Researcher: The target is the conjugal transfer protein TrbJ, from Campylobacterales.

Target sequence: MRRPLNQNQRRDIKITVRVNQNEQENLVLNSNKHGLKIPGYLRSLGLNYSIKSIVDEKAAANLLKVNADMGRLGGLFKMWLEDNRADKHDFSNTRTYKDIDNLVNDIERLKLILKNEALKIMQKQA

Starting binder: MREERRERFLRELKEELPELIESMEEALRAGRFSPRVAELAREWLDFFRRLGRAPDPEEVFREFERFRRRR

Here is the predicted structure of the unmutated complex.
Amino acid sequence: MRRPLNQNQRRDIKITVRVNQNEQENLVLNSNKHGLKIPGYLRSLGLNYSIKSIVDEKAAANLLKVNADMGRLGGLFKMWLEDNRADKHDFSNTRTYKDIDNLVNDIERLKLILKNEALKIMQKQA
Amino acid sequence: MREERRERFLRELKEELPELIESMEEALRAGRFSPRVAELAREWLDFFRRLGRAPDPEEVFREFERFRRRR
Repeated sequence: MRRPLNQNQRRDIKITVRVNQNEQENLVLNSNKHGLKIPGYLRSLGLNYSIKSIVDEKAAANLLKVNADMGRLGGLFKMWLEDNRADKHDFSNTRTYKDIDNLVNDIERLKLILKNEALKIMQKQA
Repeated sequence: MREERRERFLRELKEELPELIESMEEALRAGRFSPRVAELAREWLDFFRRLGRAPDPEEVFREFERFRRRR
């Protein structure tokens, strides 16, 4: 849910704002830049809420997608390590397995860093 | 059996990397990483690109070693 966690109040009160043509055009541009309709845009501004932008939403989604893709890659490396670690006949691969093990750990650290960046973006918008 | 596991690994790696690379490129282009995280993400992006061009599992492992030494 993108809206703040607020009370279960319905929005059934109407407030009318008169604008001239320049103001309307600018409100359309600014609200579209944030992915909002004008009433929601004005309400968010008036209530001092952080306004989500289309750019911020896409940035957070991209970071979460990168985090998920890195998780799948790390899982692939883990499965490969487990399959090959069970085969202890290949002495020449011991260092390679250790390097991959360390890489999996580094992937997990990067995933955490990226997840935290995405959460910061979403918290600023909530 | 070992060769089958290595062949499957390379195939699955090549299937996963393009999507990851694209996602990282989009995230960097959006410019929402902090400067420190953006630098780290670029280092990882370069690494994934080299993995994507690796012709066999042996070269994948050499790229792992090269990347680990820098870190």

Modeller: All structures and binding outcomes here are predictions from modelled interfaces, not measurements.

Researcher: What does changing the binder's valine 37 to tyrosine do?

Modeller: It is predicted to impair binding. Val37, in helix 2, rests against the target's Ile113 and Glu117. The mutant cannot be placed reliably, so its contacts are unknown, though the larger ring may not fit there. The starting design remains the reference, our best so far.

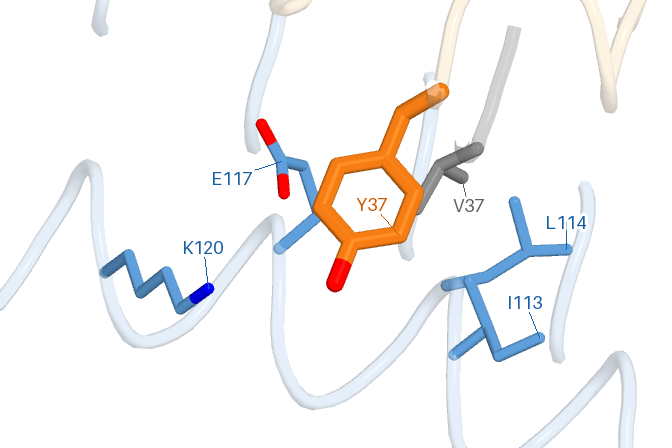
Valine 37 to tyrosine near the target's Ile113, Leu114, Glu117 and Lys120, with the old side chain gray, the new one orange and target residues blue. Each close-up shows one of several predicted models, with close polar atoms joined by dashes; a bond that most other predictions lack is treated as absent in the text.

Researcher: And glutamate 65 to arginine, in helix 3?

Modeller: Predicted affinity increases sharply, and this mutant becomes the reference. Glu65 forms a salt bridge with the target's Arg95 but lies near the like-charged Asp99. Arg65 only grazes both, and the binder's Ser23 loses a hydrogen bond to target Lys65. Relief of repulsion might contribute, but these contacts hardly explain so large a gain.

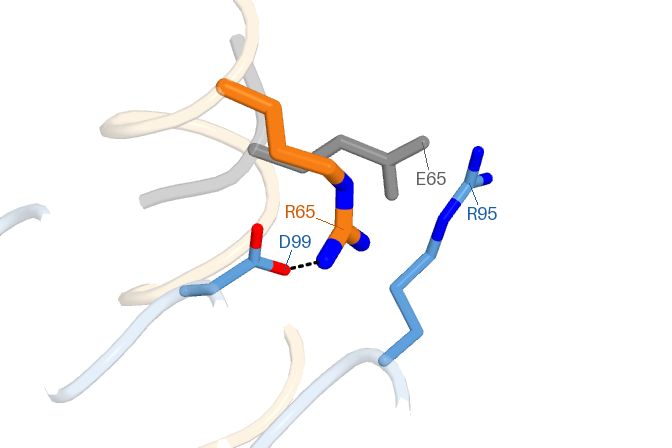
Glutamate 65 to arginine, with the target's Arg95 and Asp99.

Researcher: Suppose we combine arginine 32 to leucine with proline 57 to glutamate?

Modeller: The pair underperforms in silico. In the loop after helix 1, Leu32 touches the target's Ala59, Asn62 and Leu63 but gives up arginine's salt bridge to Asp56. In helix 3, Glu57 hydrogen-bonds to target Trp80, where proline has no steady contact. The binder's Arg71 also loses its bridge to target Asp106. Losing charge pairs may outweigh the gains, but neither swap is isolated.

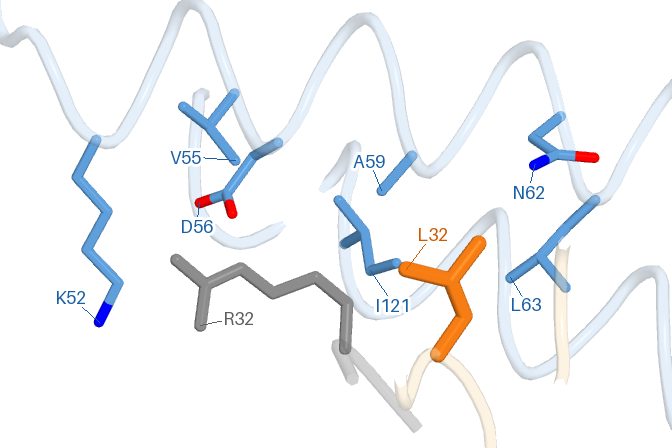
Arginine 32 to leucine, with target residues including Asp56, Ala59, Asn62 and Leu63.

Researcher: How about glutamate 12 to aspartate, in helix 1?

Modeller: Predicted affinity is essentially unchanged, so the reference stays. Both acids lie against the target's Leu76. The binder's Phe9 loses touch with that leucine, and its Arg71 with target Asp106, at no evident cost.

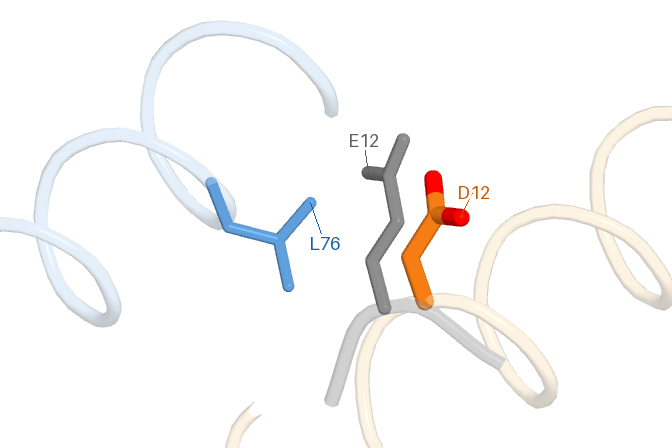
Glutamate 12 to aspartate beside the target's Leu76.

Researcher: What happens with arginine 65 to lysine?

Modeller: The modelled interaction gets much weaker. Where arginine brushes the target's Arg95 and Asp99, lysine puts its charge close to Arg95. That repulsion may matter, though it seems a thin explanation for such a drop. Positive charge alone does not reproduce the arginine result, and we keep Arg65.

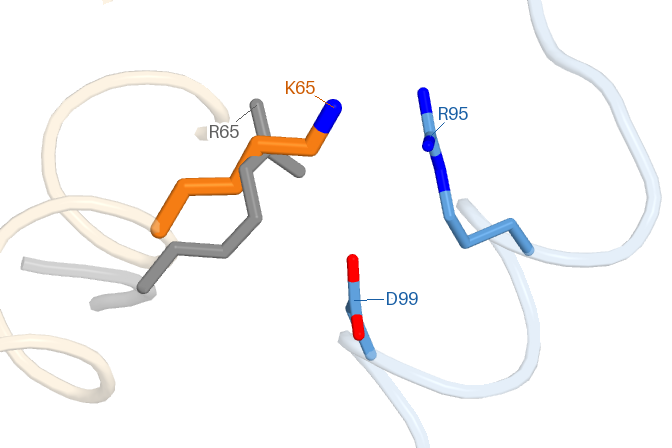
Arginine 65 to lysine, with the target's Arg95 and Asp99.

Researcher: What about glutamate 16 to phenylalanine together with leucine 20 to methionine?

Modeller: Together they are predicted to destabilize the complex. Both sit in helix 1. Phe16 lies across the target's Asp69, Arg72 and Leu73 but cannot form glutamate's salt bridge with Arg72. Met20 retains leucine's contacts with target Asp69 and Met70 and adds Val66. Elsewhere, the binder's Leu17 loses target Leu73. Touching more residues does not help here, and I cannot tell which swap is responsible.

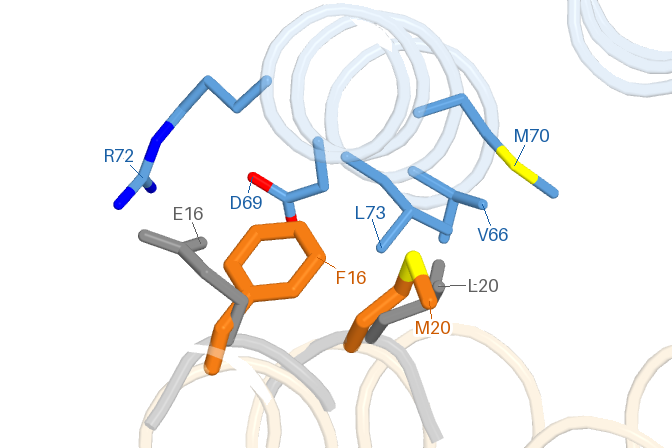
Leucine 20 to methionine and glutamate 16 to phenylalanine, with the target's Val66, Asp69, Met70, Arg72 and Leu73.

Researcher: And serine 23 to threonine with phenylalanine 48 to glutamine?

Modeller: Predicted affinity decreases steeply. In the reference, Ser23 in helix 1 skims the target's Lys65, Val66 and Asp69, while Phe48 in helix 2 leans on target Leu73. No dependable arrangement emerges for the mutant. A polar glutamine may be unwelcome in a greasy spot, or branched threonine may strain the helix.

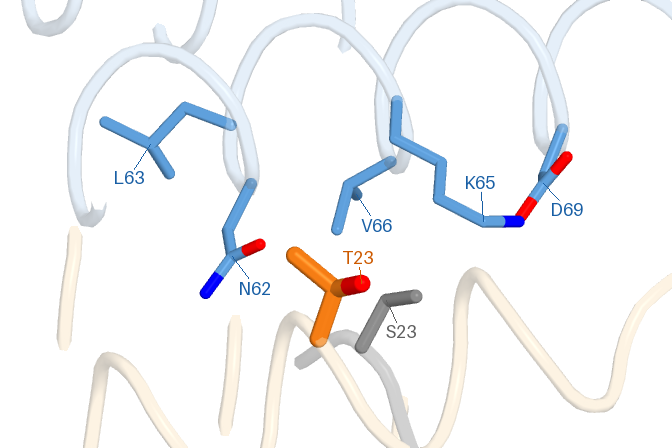
Serine 23 to threonine, laid onto the reference's pose, with the target's Asn62, Leu63, Lys65, Val66 and Asp69.

Researcher: How does phenylalanine 64 to tyrosine fare?

Modeller: It is predicted to improve binding and gives us a new reference. Phe64, in helix 3, contacts the target's Leu103. Tyrosine keeps that contact, extends to Asp99 and Asn102, and hydrogen-bonds to Asp106 and the backbone of Asn102 and Leu103. The site seems to suit a ring with a polar tip, which can cover the leucine and engage its polar neighbours.

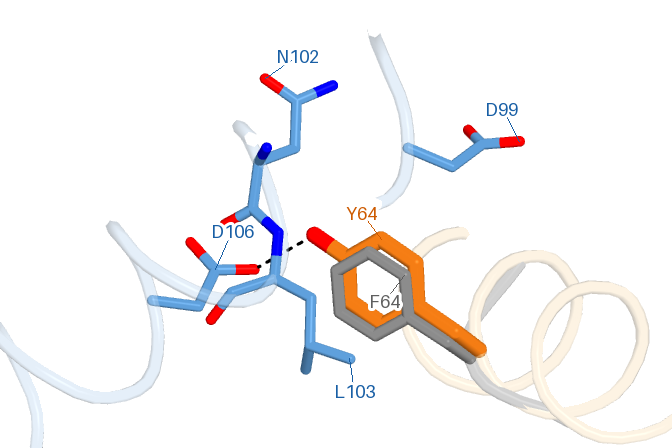
Phenylalanine 64 to tyrosine, with the target's Asp99, Asn102, Leu103 and Asp106.

Researcher: What comes of alanine 30 to arginine plus proline 57 to leucine?

Modeller: The mutant performs about like the reference in silico, and is not kept. In helix 1, Arg30 reaches the target's Lys58, whereas alanine just brushes Asn62. Leu57 sits against target Trp80, as proline now does. The binder's Leu13 gains target Leu73, but its Arg5 loses a bridge to Asp87 and its Tyr64 a bond to the Asn102 backbone. These shifts may cancel.

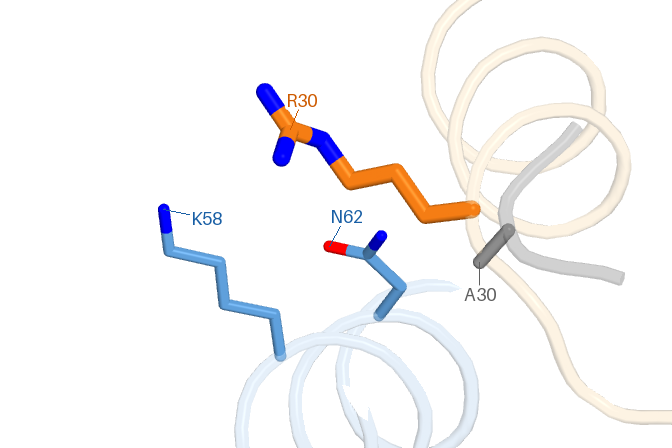
Alanine 30 to arginine, with the target's Lys58 and Asn62.

Researcher: And glutamate 16 to methionine?

Modeller: The modelled interaction is about as strong as before, so Glu16 stays. Methionine trades the salt bridge with the target's Arg72 for nonpolar contact along Arg72, Leu73 and Leu76. The bridge therefore looks replaceable, and its loss alone may not explain the earlier Phe16 and Met20 result.

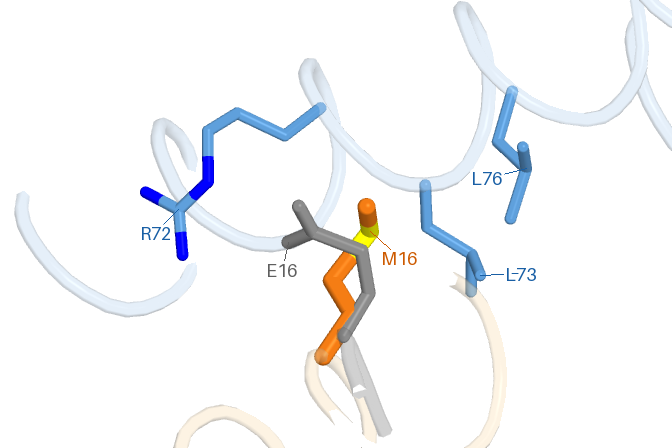
Glutamate 16 to methionine, with the target's Arg72, Leu73 and Leu76.

Researcher: What does serine 23 to arginine do?

Modeller: Predicted affinity hardly moves, and we keep serine. It touches the target's Val66 and hydrogen-bonds to Asp69. Arginine forms a salt bridge with Asp69 but approaches the positive Arg72, while the binder's Glu19 loses its bridge to target Lys65. In this patch of mixed charges, one pair apparently comes at another's expense.

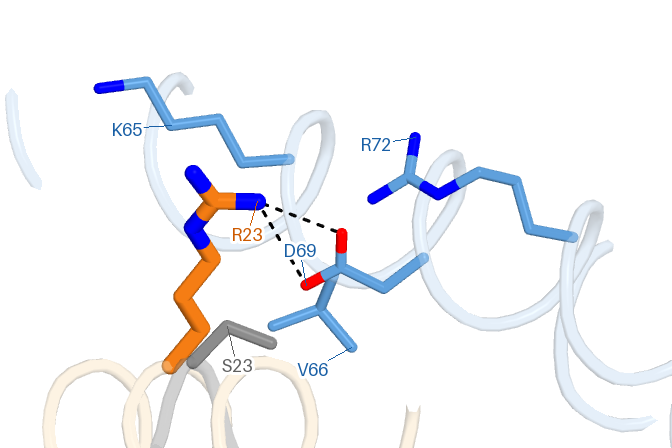
Serine 23 to arginine, with the target's Lys65, Val66, Asp69 and Arg72.

Researcher: How about leucine 20 to glutamate?

Modeller: That swap is predicted to destabilize the complex. Leucine lies against the target's Asp69 and Met70. Glutamate adds contact with Leu73 and a hydrogen bond to the Met70 backbone, but brings negative charge beside Asp69. Repulsion and the cost of partly burying an acid probably outweigh those additions.

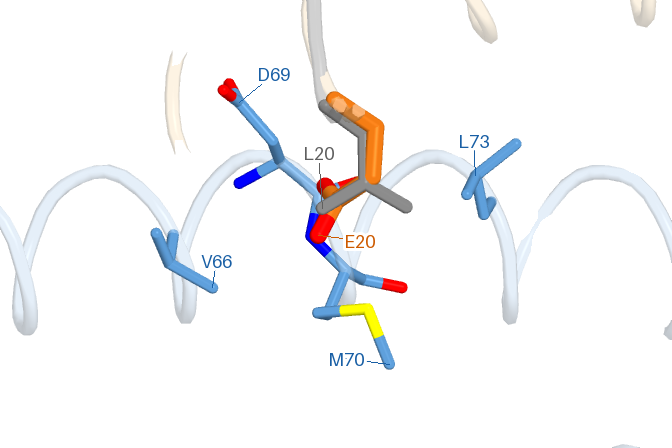
Leucine 20 to glutamate, with the target's Val66, Asp69, Met70 and Leu73.

Researcher: What if we revert arginine 65 to glutamate?

Modeller: Predicted affinity stays roughly level, and Arg65 remains. In the current reference it forms a salt bridge with the target's Asp99, which glutamate replaces with a like-charge encounter. The contacts do not explain why that costs so little, given the large earlier gain. Perhaps this position matters less once the binder's Tyr64 is present.

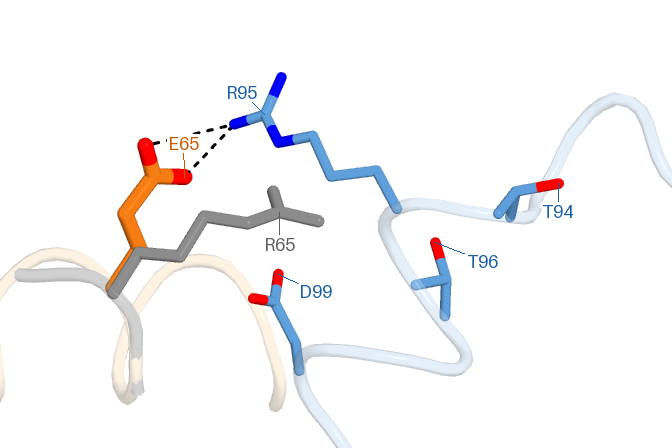
Arginine 65 to glutamate, with the target's Thr94, Arg95, Thr96 and Asp99.

Researcher: And phenylalanine 48 to leucine with phenylalanine 61 to valine?

Modeller: This mutant outperforms the reference in silico and replaces it. Leu48 loosens the contact with the target's Leu73, only grazing it and Met70. In helix 3, Val61 keeps target Thr96 and Ile100, gives up Phe77 and Trp80, and adds Asp99. Meanwhile the binder's Leu20 takes over from Leu17 at target Leu73, and its Trp44 reaches Met70. Smaller hydrophobic residues may let the helices settle better, though neither swap can be credited alone.

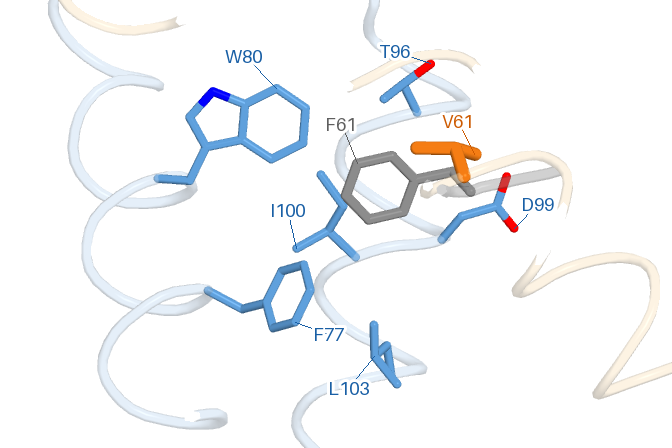
Phenylalanine 61 to valine, with the target's Phe77, Trp80, Thr96, Asp99, Ile100 and Leu103.

Researcher: What about arginine 71 to lysine, at the binder's end?

Modeller: The complex is predicted to be about equally stable, so the reference holds. Lysine loses arginine's salt bridge with the target's Asp106 and sits near the positive Arg109. A bridge appears between the binder's Arg8 and target Asp83, which may compensate.

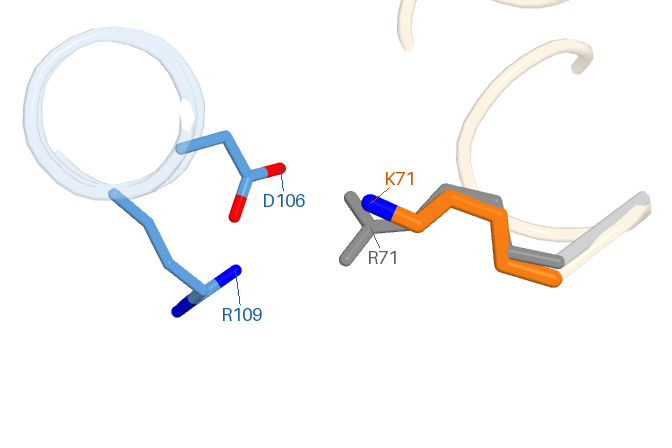
Arginine 71 to lysine, with the target's Asp106 and Arg109.

Researcher: How does alanine 27 to serine do, in helix 1?

Modeller: It is predicted to leave binding much the same, and is not adopted. Both small residues only skim the target's Asn62, Leu63 and Val66, and the hydroxyl finds no partner there. The binder's Met24 loses target Val66, while its Ser23 gains Lys65 and its Arg8 pairs with Asp83.

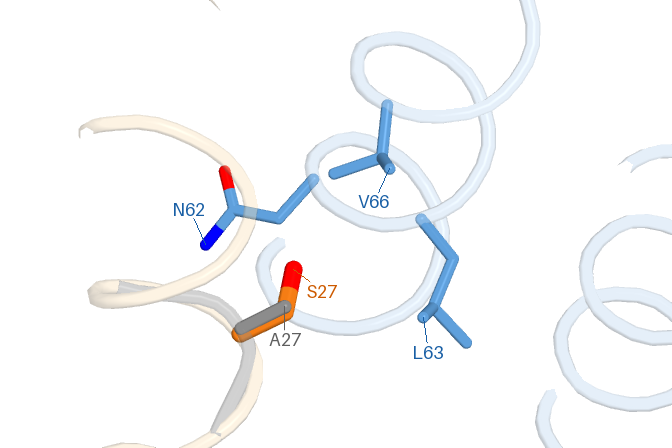
Alanine 27 to serine, with the target's Asn62, Leu63 and Val66.

Researcher: And arginine 29 to alanine, in the same helix?

Modeller: The modelled interaction neither strengthens nor weakens appreciably, so Arg29 stays. Neither side chain makes lasting contact with the target, which probably explains the tolerance.

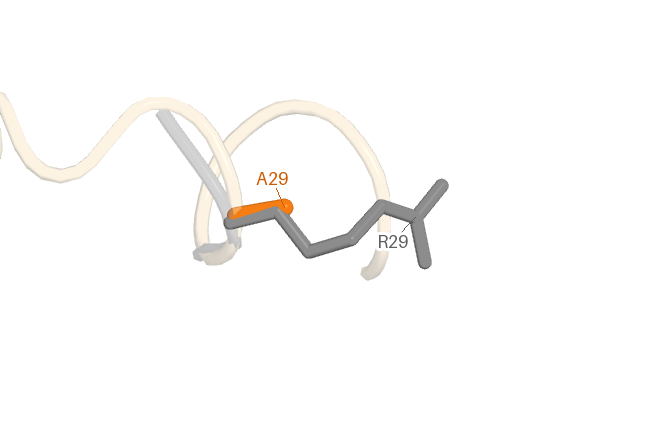
Arginine 29 to alanine, with no target residue close enough to draw.

Researcher: What happens with arginine 71 to serine?

Modeller: Predicted affinity again holds steady, leaving the reference in place. Serine has no lasting target contact, so the bridge to Asp106 disappears. The binder's Ser34 loses its hydrogen bond to target Glu117, and its Arg8 pairs with Asp83. As with lysine, the terminal bridge looks dispensable.

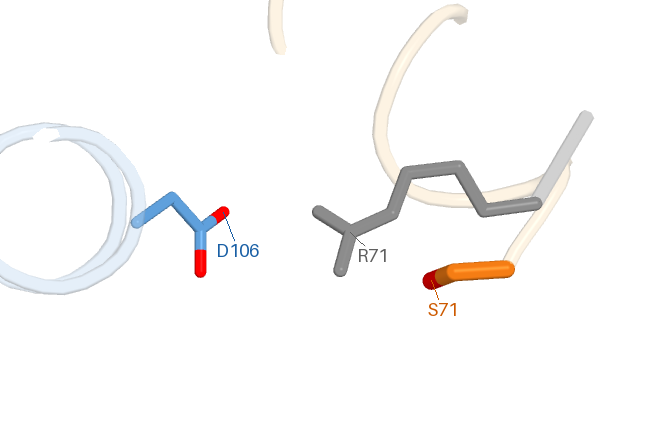
Arginine 71 to serine near the target's Asp106.

Researcher: And tyrosine 64 to glutamine with arginine 65 to asparagine?

Modeller: The pair is predicted to impair binding. Gln64 still touches the target's Asp99 and Leu103 and bonds to the Asp99 backbone, but loses Asn102 and the hydrogen bond to Asp106. Asn65 turns the salt bridge with Asp99 into a hydrogen bond, and the binder's Arg68 picks up Asp106. Since position 65 tolerates glutamate beside Tyr64, losing the tyrosine is the likelier cause, though that is not isolated.

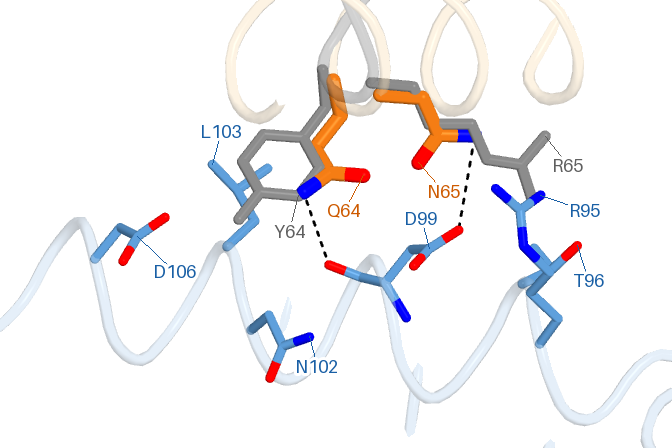
Tyrosine 64 to glutamine and arginine 65 to asparagine, with target residues including Arg95, Asp99, Asn102, Leu103 and Asp106.

Researcher: Which design comes out best overall?

Modeller: The one carrying glutamate 65 to arginine, phenylalanine 64 to tyrosine, phenylalanine 48 to leucine and phenylalanine 61 to valine. It far outperforms the starting binder in silico, with a confidently predicted interface.

Final binder: MREERRERFLRELKEELPELIESMEEALRAGRFSPRVAELAREWLDFLRRLGRAPDPEEVVREYRRFRRRR

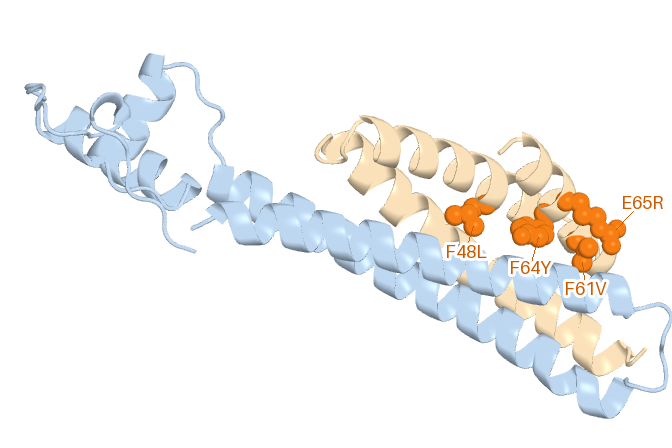
The final complex, with the target pale blue, the binder pale orange and side chains that differ from the start as orange spheres.

Researcher: So what does this target want from a binder?

Modeller: The predictions favor hydrophobic coverage of its helices, bordered by polar contacts. The binder's Phe9, Leu13 and Leu20 cover the target's Leu76, Phe77, Trp80, Met70 and Leu73. Binder Phe33, Val37, Leu40 and Trp44 cover target Leu63, Leu103, Ile107, Leu110, Ile113 and Leu114. Around them, binder Arg2 and Arg5 pair with target Asp87, Glu19 with Lys65 and Arg72, and Arg32 with Asp56.

For the binder's side chains, the predictions favor tyrosine at 64, reaching both target Leu103 and Asp106, and the smaller leucine and valine together at 48 and 61. Arginine is the preferred choice at 65, though its advantage over glutamate fades with Tyr64 present. Positions 12, 16, 23, 27, 29 and 71 tolerate the single swaps tried. The predictions argue against tyrosine at 37, an acid at 20 beside target Asp69, and lysine at 65 and, less certainly, against glutamine at 48 or 64.